# Side-chain swaps in a minibinder against a viral MazG domain protein

The starting design was a 90-residue helical minibinder, modelled against a helix and the adjoining C-terminal tail of its target, the viral NTP pyrophosphohydrolase MazG putative catalytic core domain-containing protein. All structures and outcomes described here came from computation, and none was measured in an experiment.

Target sequence: MIDDVKIDMTSSFNASMAVPPRSMGFVMGKLMEEVGEFAKSLNQPERCDERPVGEAADIMNCVCDMLYLQYKEDYPKLSETQIVDLIKTELNFQLNLKAEKWMIKACTK

Starting binder sequence: MNAADLSDDELELLAAQLMREGVAAKGIIHSEASIREDARLIVEALPEINERGHQLIIGSLRKNFGFSEENLEIFRQRLAQNEAKREAAQ

Predicted complex (target, then binder):
């Protein structure tokens, strides 16, 4: 069992705080584009300059940006730093729980 | 409380209550529908899960929902009961 794997999203959230206003629809469109690029990088690697891990990073940054926008709308009185701390806490909870539920299902017969 | 005395439905309700308390203590919003689904999944897994899965269930309840060691023992007892049944059937 691996017991300490962390992915550093610090730069992603710093970018979300720094860039100009954007709509959820705009960021969702970018997410869909990056999903297409990720699929292309896996299915047609000879036609892609980017490695799959680079496209995966683009997807993760878009998802975090969409969460940032949603949490700002849901918690308009929180500071940007408080919003990022809340996202971190709740996303880590959901990532761990959902992955472990998947493993639990795999261990049942 | 002795895990042998709880029905699956009673154990599910207990798990859901402990999960609700755990997420509240962490300040995490986890919906009532999600809590009930999680509790059902855990209780339904107990009779079918292998030994590797025993530690996974106990670890998940402790880590994600903050179950006390006293409350974890209830689930350990149910897992041990299921193992004893399998051994007796062989």
């Amino acid at each position: 069992m691996i017991d300490d794997v962390k992915i550093d999203m610090t730069s992603s959230f710093n970018a979300s705080m720094a860039v100009p206003p954007r709509s959820m629809g705009f960021v969702m469109g970018k997410l869909m584009e990056e999903v297409g690029e990720f699929a292309k990088s896996l299915n047609q690697p000879e036609r892609c300059d980017e490695r799959p891990v680079g496209e995966a990073a683009d997807i993760m940054n878009c998802v975090c940006d969409m969460l940032y926008l949603q949490y700002k709308e849901d918690y308009p009185k929180l500071s940007e730093t408080q919003i990022v701390d809340l996202i971190k806490t709740e996303l880590n909870f959901q990532l761990n729980l959902k992955a472990e539920k998947w493993m639990i299902k795999a261990c049942t017969k | 409380m002795n895990a042998a005395d709880l029905s699956d439905d009673e154990l599910e309700l207990l798990a859901a209550q402990l999960m609700r308390e755990g997420v509240a203590a962490k300040g995490i919003i986890h919906s009532e529908a999600s809590i009930r689904e999680d509790a059902r999944l855990i209780v339904e897994a107990l009779p079918e899960i292998n030994e590797r899965g025993h530690q996974l269930i106990i670890g998940s309840l402790r880590k994600n929902f903050g179950f006390s060691e006293e409350n974890l023992e209830i689930f350990r007892q149910r897992l041990a009961q299921n193992e004893a049944k399998r051994e007796a059937a062989q």

At one end of the site, binder residues Val23, Ile28, His30, Asn64 and Phe65 gathered around target Phe93. In the middle, binder Ser60, Lys63 and Asn64 made polar contacts with target Glu100, while binder Asp38 formed a salt bridge with target Lys101. Farther along, binder Leu41, Leu56 and Ile57 lay against target Ile104, and the binder stretch from Glu48 to Asn50 met the target's tail at Cys107 and Thr108. This design served as the first lead.

1. The swap was Val23→Asp, and the predicted hold on the target was far looser than that of the starting design. Valine, in the binder's first helix, had rested against target Phe93. With aspartate the complex could not be modelled with confidence. A likely reason was the cost of taking a carboxylate out of water and setting it beside a nonpolar ring.

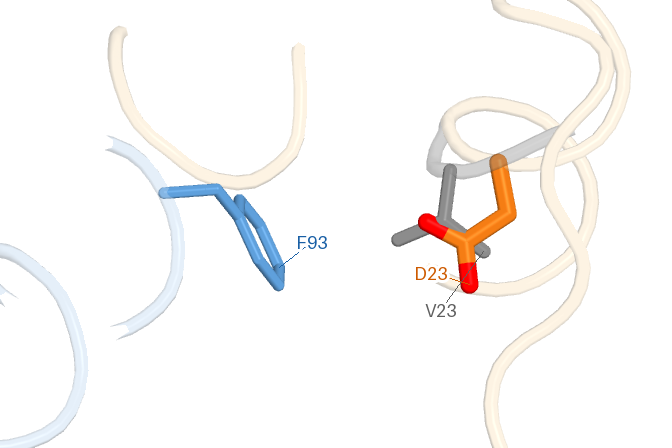
Val23→Asp near target Phe93, with the variant laid onto the earlier design's pose, the old side chain in gray, the new one in orange and the target in blue. Only one of the repeated predictions is pictured each time, with dashes for its possible hydrogen bonds; the text counts only contacts that most of the models share.

2. Computed against the current lead, Asp38→Leu with Asn64→Arg was strongly negative for binding. Asp38, in the binder's second helix, had paired with target Lys101. Asn64, in the third, had touched target Phe93 and Leu97 and hydrogen-bonded to Glu100. No reliable placement emerged for the variant, and this design alone could not divide the loss between the two swaps.

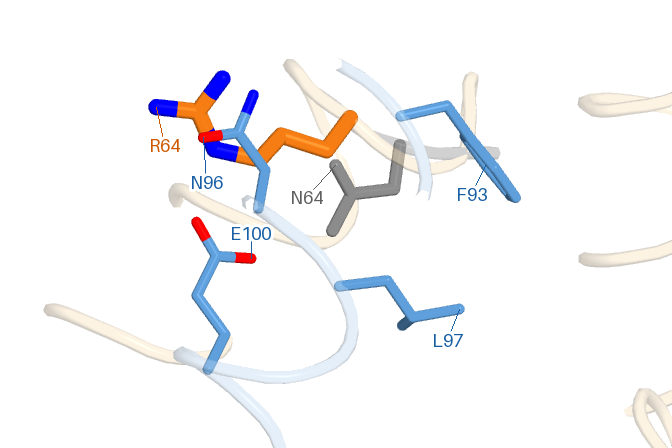
Asn64→Arg, overlaid on the earlier design's pose, with target Phe93, Asn96, Leu97 and Glu100.

3. Carrying Leu56→Phe, the binder was predicted to bind worse than the current lead. Leucine had reached from the third helix to target Glu100, Met103 and Ile104. The variant's position on the target was uncertain, but a broad, rigid ring may have fitted poorly in a space that suited an aliphatic side chain.

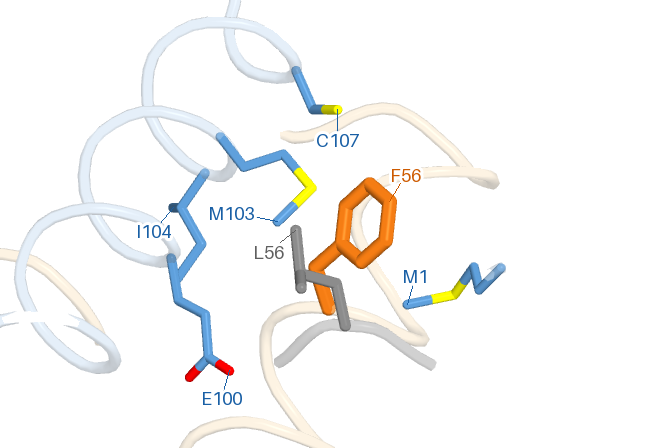
Leu56→Phe with target Met1, Glu100, Met103, Ile104 and Cys107.

4. With Ile29→Met, binding to the target was expected to be better. This residue, in the loop after the binder's first helix, hydrogen-bonded through its backbone to target Glu90 both before and after the swap, so the contacts did not explain the gain. The design became the current lead, and Met29 was carried forward.

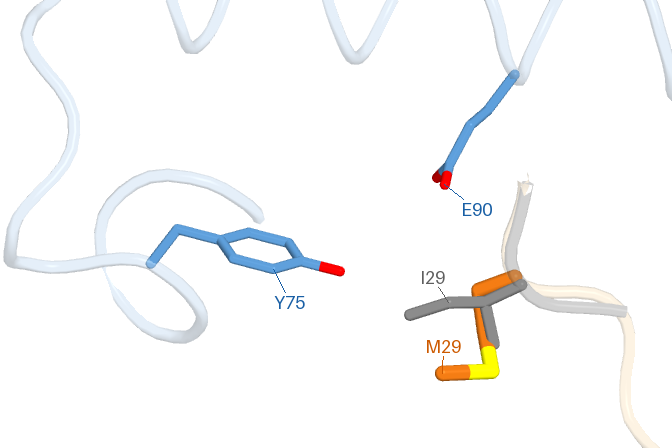
Ile29→Met with target Tyr75 and Glu90.

5. The swap Asn50→Met left the modelled hold far looser than the current lead's. This loop asparagine had lain against target Cys107, joined to it by a hydrogen bond between the two backbones and another from its side chain to the target backbone. Methionine has no side-chain amide to make the latter bond, which may be partly why no dependable binding arrangement was found.

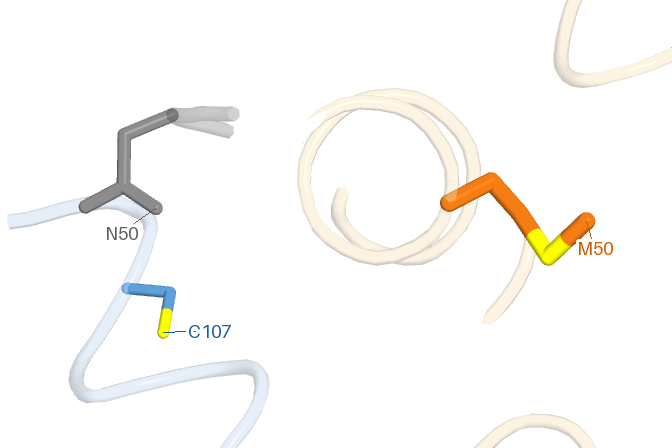
Asn50→Met beside target Cys107, with the variant superimposed on the earlier design's pose.

6. Set against the current lead, Ile28→Phe with His30→Phe gave a computed outcome that was strongly negative for binding. In the binder's loop, Ile28 had contacted target Thr89 and Phe93, while His30 had touched Phe93 and hydrogen-bonded to Gln94. The variant could not be placed reliably. Added bulk and the loss of a hydrogen-bonding group were both plausible causes, and neither swap could be singled out.

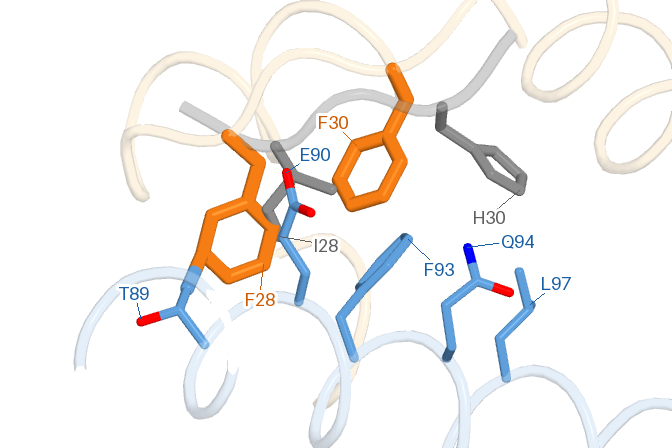
Ile28→Phe and His30→Phe with target Thr89, Glu90, Phe93, Gln94 and Leu97.

7. Carrying Ile49→Val and Leu79→Phe, the binder was predicted to bind better than the current lead. In the loop facing the target's tail, the smaller valine kept isoleucine's contact with Cys107 but gave up Thr108. Position 79, in the fourth helix, made no consistent target contact with either side chain. Elsewhere, binder Arg52 came to rest on target Cys107, and binder Arg86 on target Lys109 despite their like charges. Binder Leu41 and Glu48 lost touch with target Ile104 and Thr108, respectively, and binder Asn50 lost its side-chain hydrogen bond. The tail appeared to have settled differently, although neither swap could be credited alone. Both passed into the new lead.

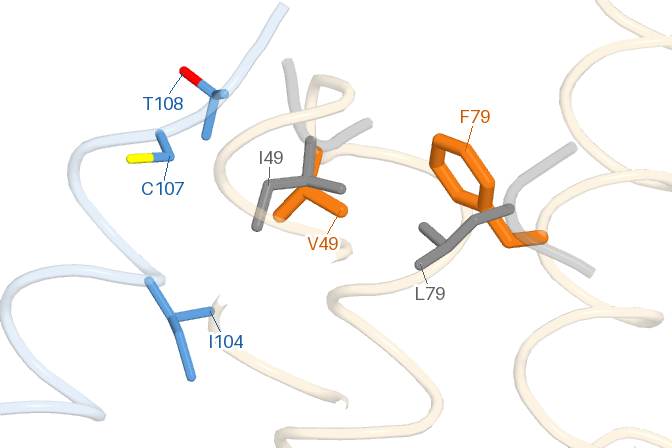
Ile49→Val and Leu79→Phe with target Ile104, Cys107 and Thr108.

8. With Asn50→Val, binding was expected to be poorer than in the current lead. Asparagine had still been resting on target Cys107 and bonding to it backbone to backbone, whereas valine made no lasting contact with the target. New contacts from binder Glu48 to target Thr108 and from binder Ser60 to target Glu100 did not compensate. Since methionine had also fared badly, asparagine may have supported a loop shape that let the backbones pair.

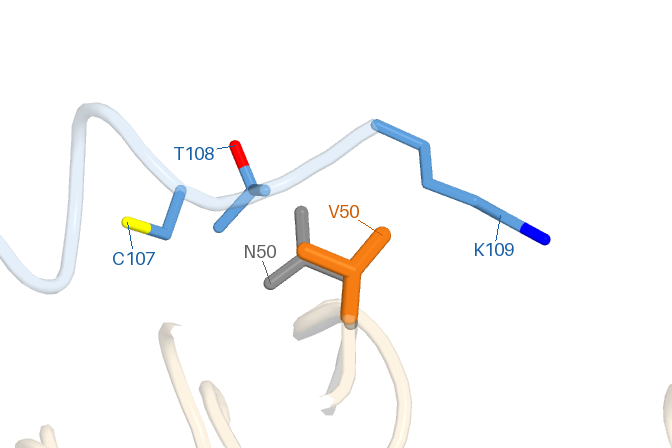
Asn50→Val with target Cys107, Thr108 and Lys109.

9. The swap was Ile28→Ser, and the predicted hold was far looser than the current lead's. Isoleucine had covered target Thr89 and Phe93, and without it the binder found no well-defined position. Small, polar serine probably offered too little nonpolar surface to shelter the target's aromatic ring.

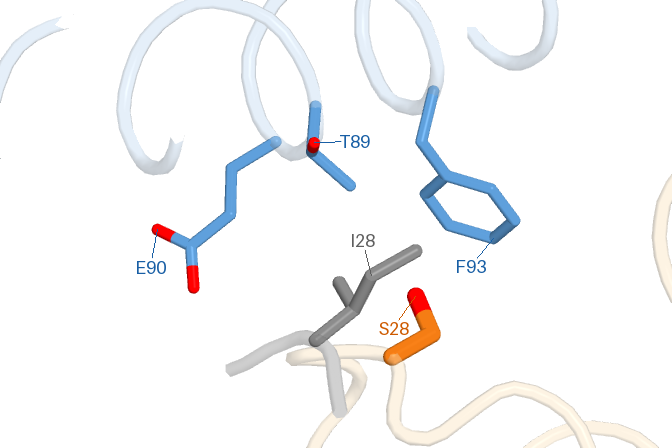
Ile28→Ser with target Thr89, Glu90 and Phe93.

10. Computed against the current lead, Leu41→Phe was positive for binding. In that lead, this second-helix leucine touched target Lys101 and Lys105. Phenylalanine kept both and regained Ile104, while binder Ser60 settled against target Glu100. The larger ring plausibly spanned the isoleucine and the hydrocarbon stems of the lysines more fully. Phe41 was carried forward in the new lead.

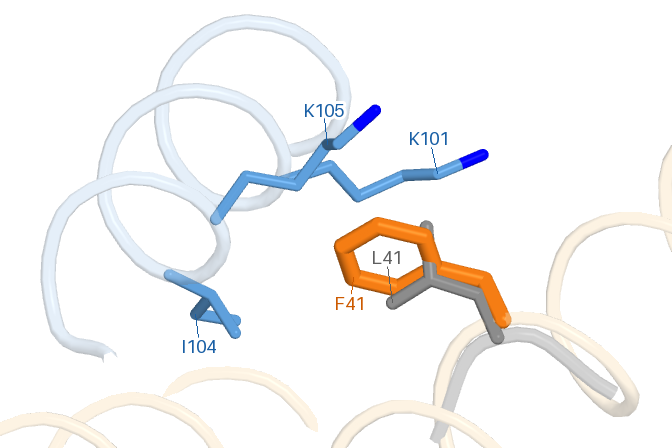
Leu41→Phe with target Lys101, Ile104 and Lys105.

11. Carrying Asp38→Leu alone, the binder was predicted to bind far worse than the current lead. The salt bridge to target Lys101 gave way to a nonpolar contact with target Leu97. Binder Lys63 and Asn64 gained hydrogen bonds to target Asn96, and binder Ser60 no longer lay against target Glu100. The charge pair was apparently worth much more than its replacements, and its removal may also have contributed to the result of design 2.

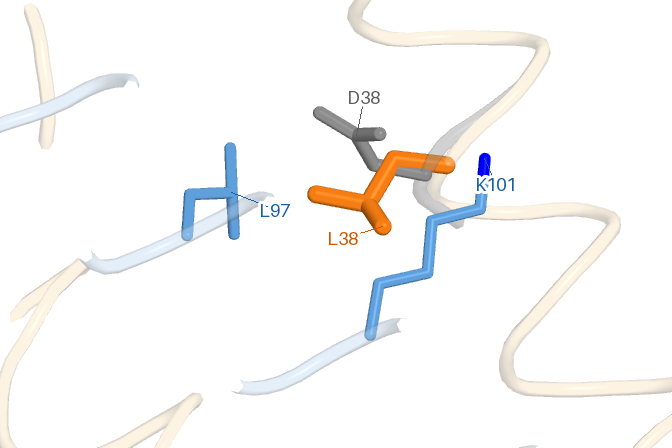
Asp38→Leu with target Leu97 and Lys101.

12. With Leu56→Ile, binding was expected to be comparable to that of the current lead. Both isomers contacted target Met103 and Ile104. Taken with design 3, this suggested that the site tolerated a change in branching more readily than a larger aromatic group. The lead kept Leu56.

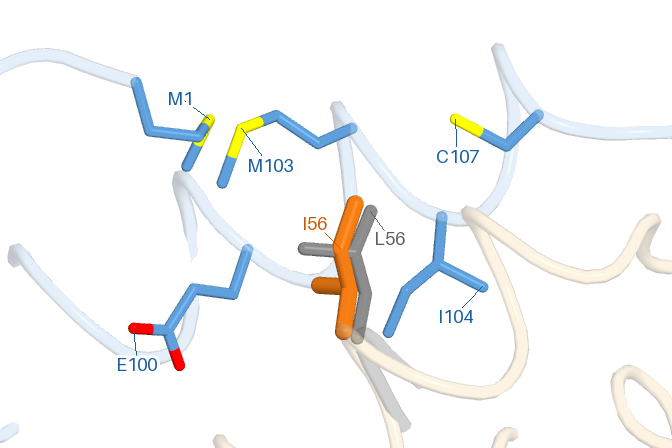
Leu56→Ile with target Met1, Glu100, Met103, Ile104 and Cys107.

13. The swap His30→Trp made the modelled hold looser than the current lead's. Tryptophan stayed on target Phe93 and reached Leu97, but histidine's hydrogen bond to Gln94 disappeared. Nearby, binder Ile28 shifted from target Thr89 to Glu90, and binder Met29 met target Tyr75. Binder Lys63 gained a hydrogen bond to target Asn96, while binder Ser60 lost its packing against target Glu100. The added contacts seemingly did not repay the missing hydrogen bond and the altered fit of the loop.

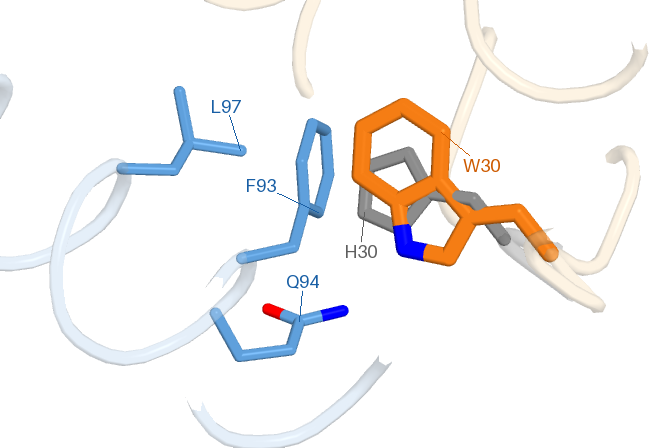
His30→Trp with target Phe93, Gln94 and Leu97.

14. Compared with the current lead, Glu48→Gln was flat for computed binding. By this stage the residue, at the end of the binder's second helix, shared a backbone-to-backbone hydrogen bond with target Lys109. Glutamine preserved that bond and added a contact with target Thr108. The charge probably mattered little because the link ran through the main chain. Glu48 was retained.

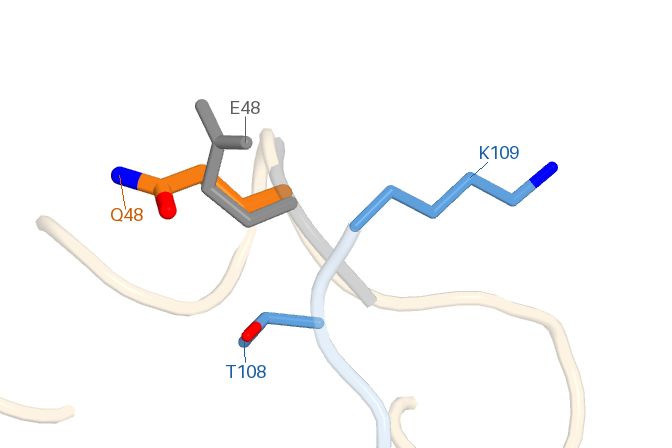
Glu48→Gln with target Thr108 and Lys109.

15. Carrying Phe41→Leu and Val49→Ile, which restored two starting residues, the binder was predicted to bind far worse than the current lead. Leucine kept target Lys101 and Lys105 but lost Ile104. Valine's backbone had been hydrogen-bonded to target Lys109 in the lead, whereas isoleucine leaned on target Ile104 and Cys107, and binder Arg52 lost its contact with Cys107. Design 10 had already favored phenylalanine at position 41, but the share due to position 49 was not isolated.

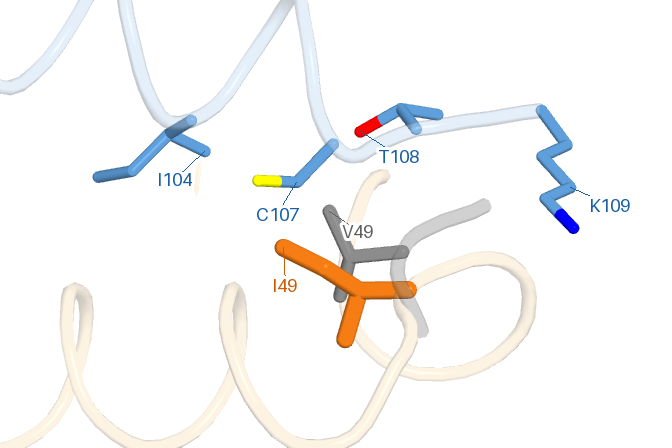
Val49→Ile with target Ile104, Cys107, Thr108 and Lys109.

16. With Glu83→Asp, binding was expected to be comparable to the current lead's. From the binder's fourth helix, either acid formed a salt bridge with target Lys109. A flexible lysine at the end of the chain could presumably accommodate a partner shorter by one methylene group. The lead kept Glu83.

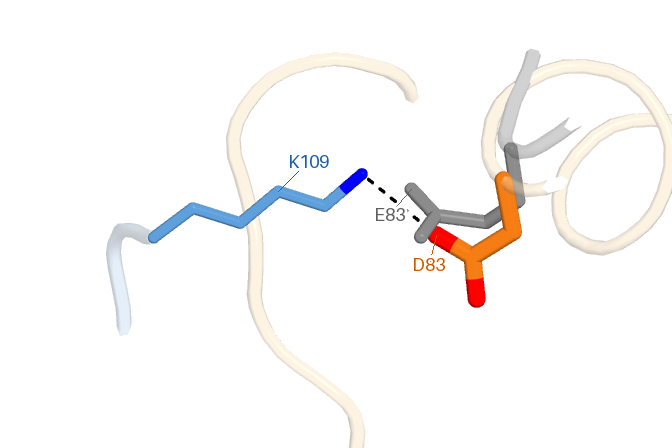
Glu83→Asp with target Lys109.

The best design overall was design 10, which carried Ile29→Met, Leu41→Phe, Ile49→Val and Leu79→Phe. It was predicted to bind far better than the starting design, and its interface was modelled with confidence.

Final binder sequence: MNAADLSDDELELLAAQLMREGVAAKGIMHSEASIREDARFIVEALPEVNERGHQLIIGSLRKNFGFSEENLEIFRQRFAQNEAKREAAQ

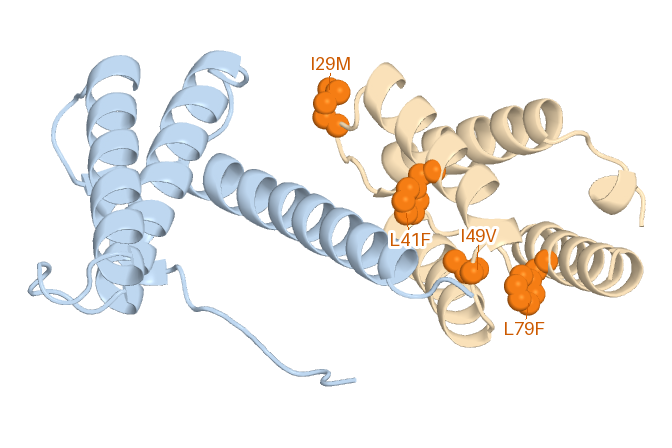
The whole final complex, with the target in pale blue, the binder in pale orange and the side chains that differ from the start as orange spheres.

Along the target helix, the predictions favored nonpolar side chains of well-matched size. Around target Phe93 this meant binder Val23 and Ile28, accompanied by Phe65 and by His30, which could both touch the ring and hydrogen-bond to target Gln94. Around target Ile104 it meant phenylalanine at binder position 41, but leucine or isoleucine at 56. Between these patches, the favored design paired binder Asp38 with target Lys101 and kept binder Ser60, Lys63 and Asn64 around target Glu100, although those three were never varied singly.

At the target's tail, the predictions favored backbone hydrogen bonds from binder residues 47 to 50, with asparagine at 50. Glutamate and glutamine served about equally at binder position 48, as did either acid at 83. Met29 was preferred for no evident reason, and Val49 and Phe79 gained only as a pair. The binder swaps to avoid, by these predictions, were a charged or small polar residue at 23 or 28, tryptophan at 30, paired phenylalanines at 28 and 30, phenylalanine at 56, and a nonpolar replacement for Asp38 or Asn50.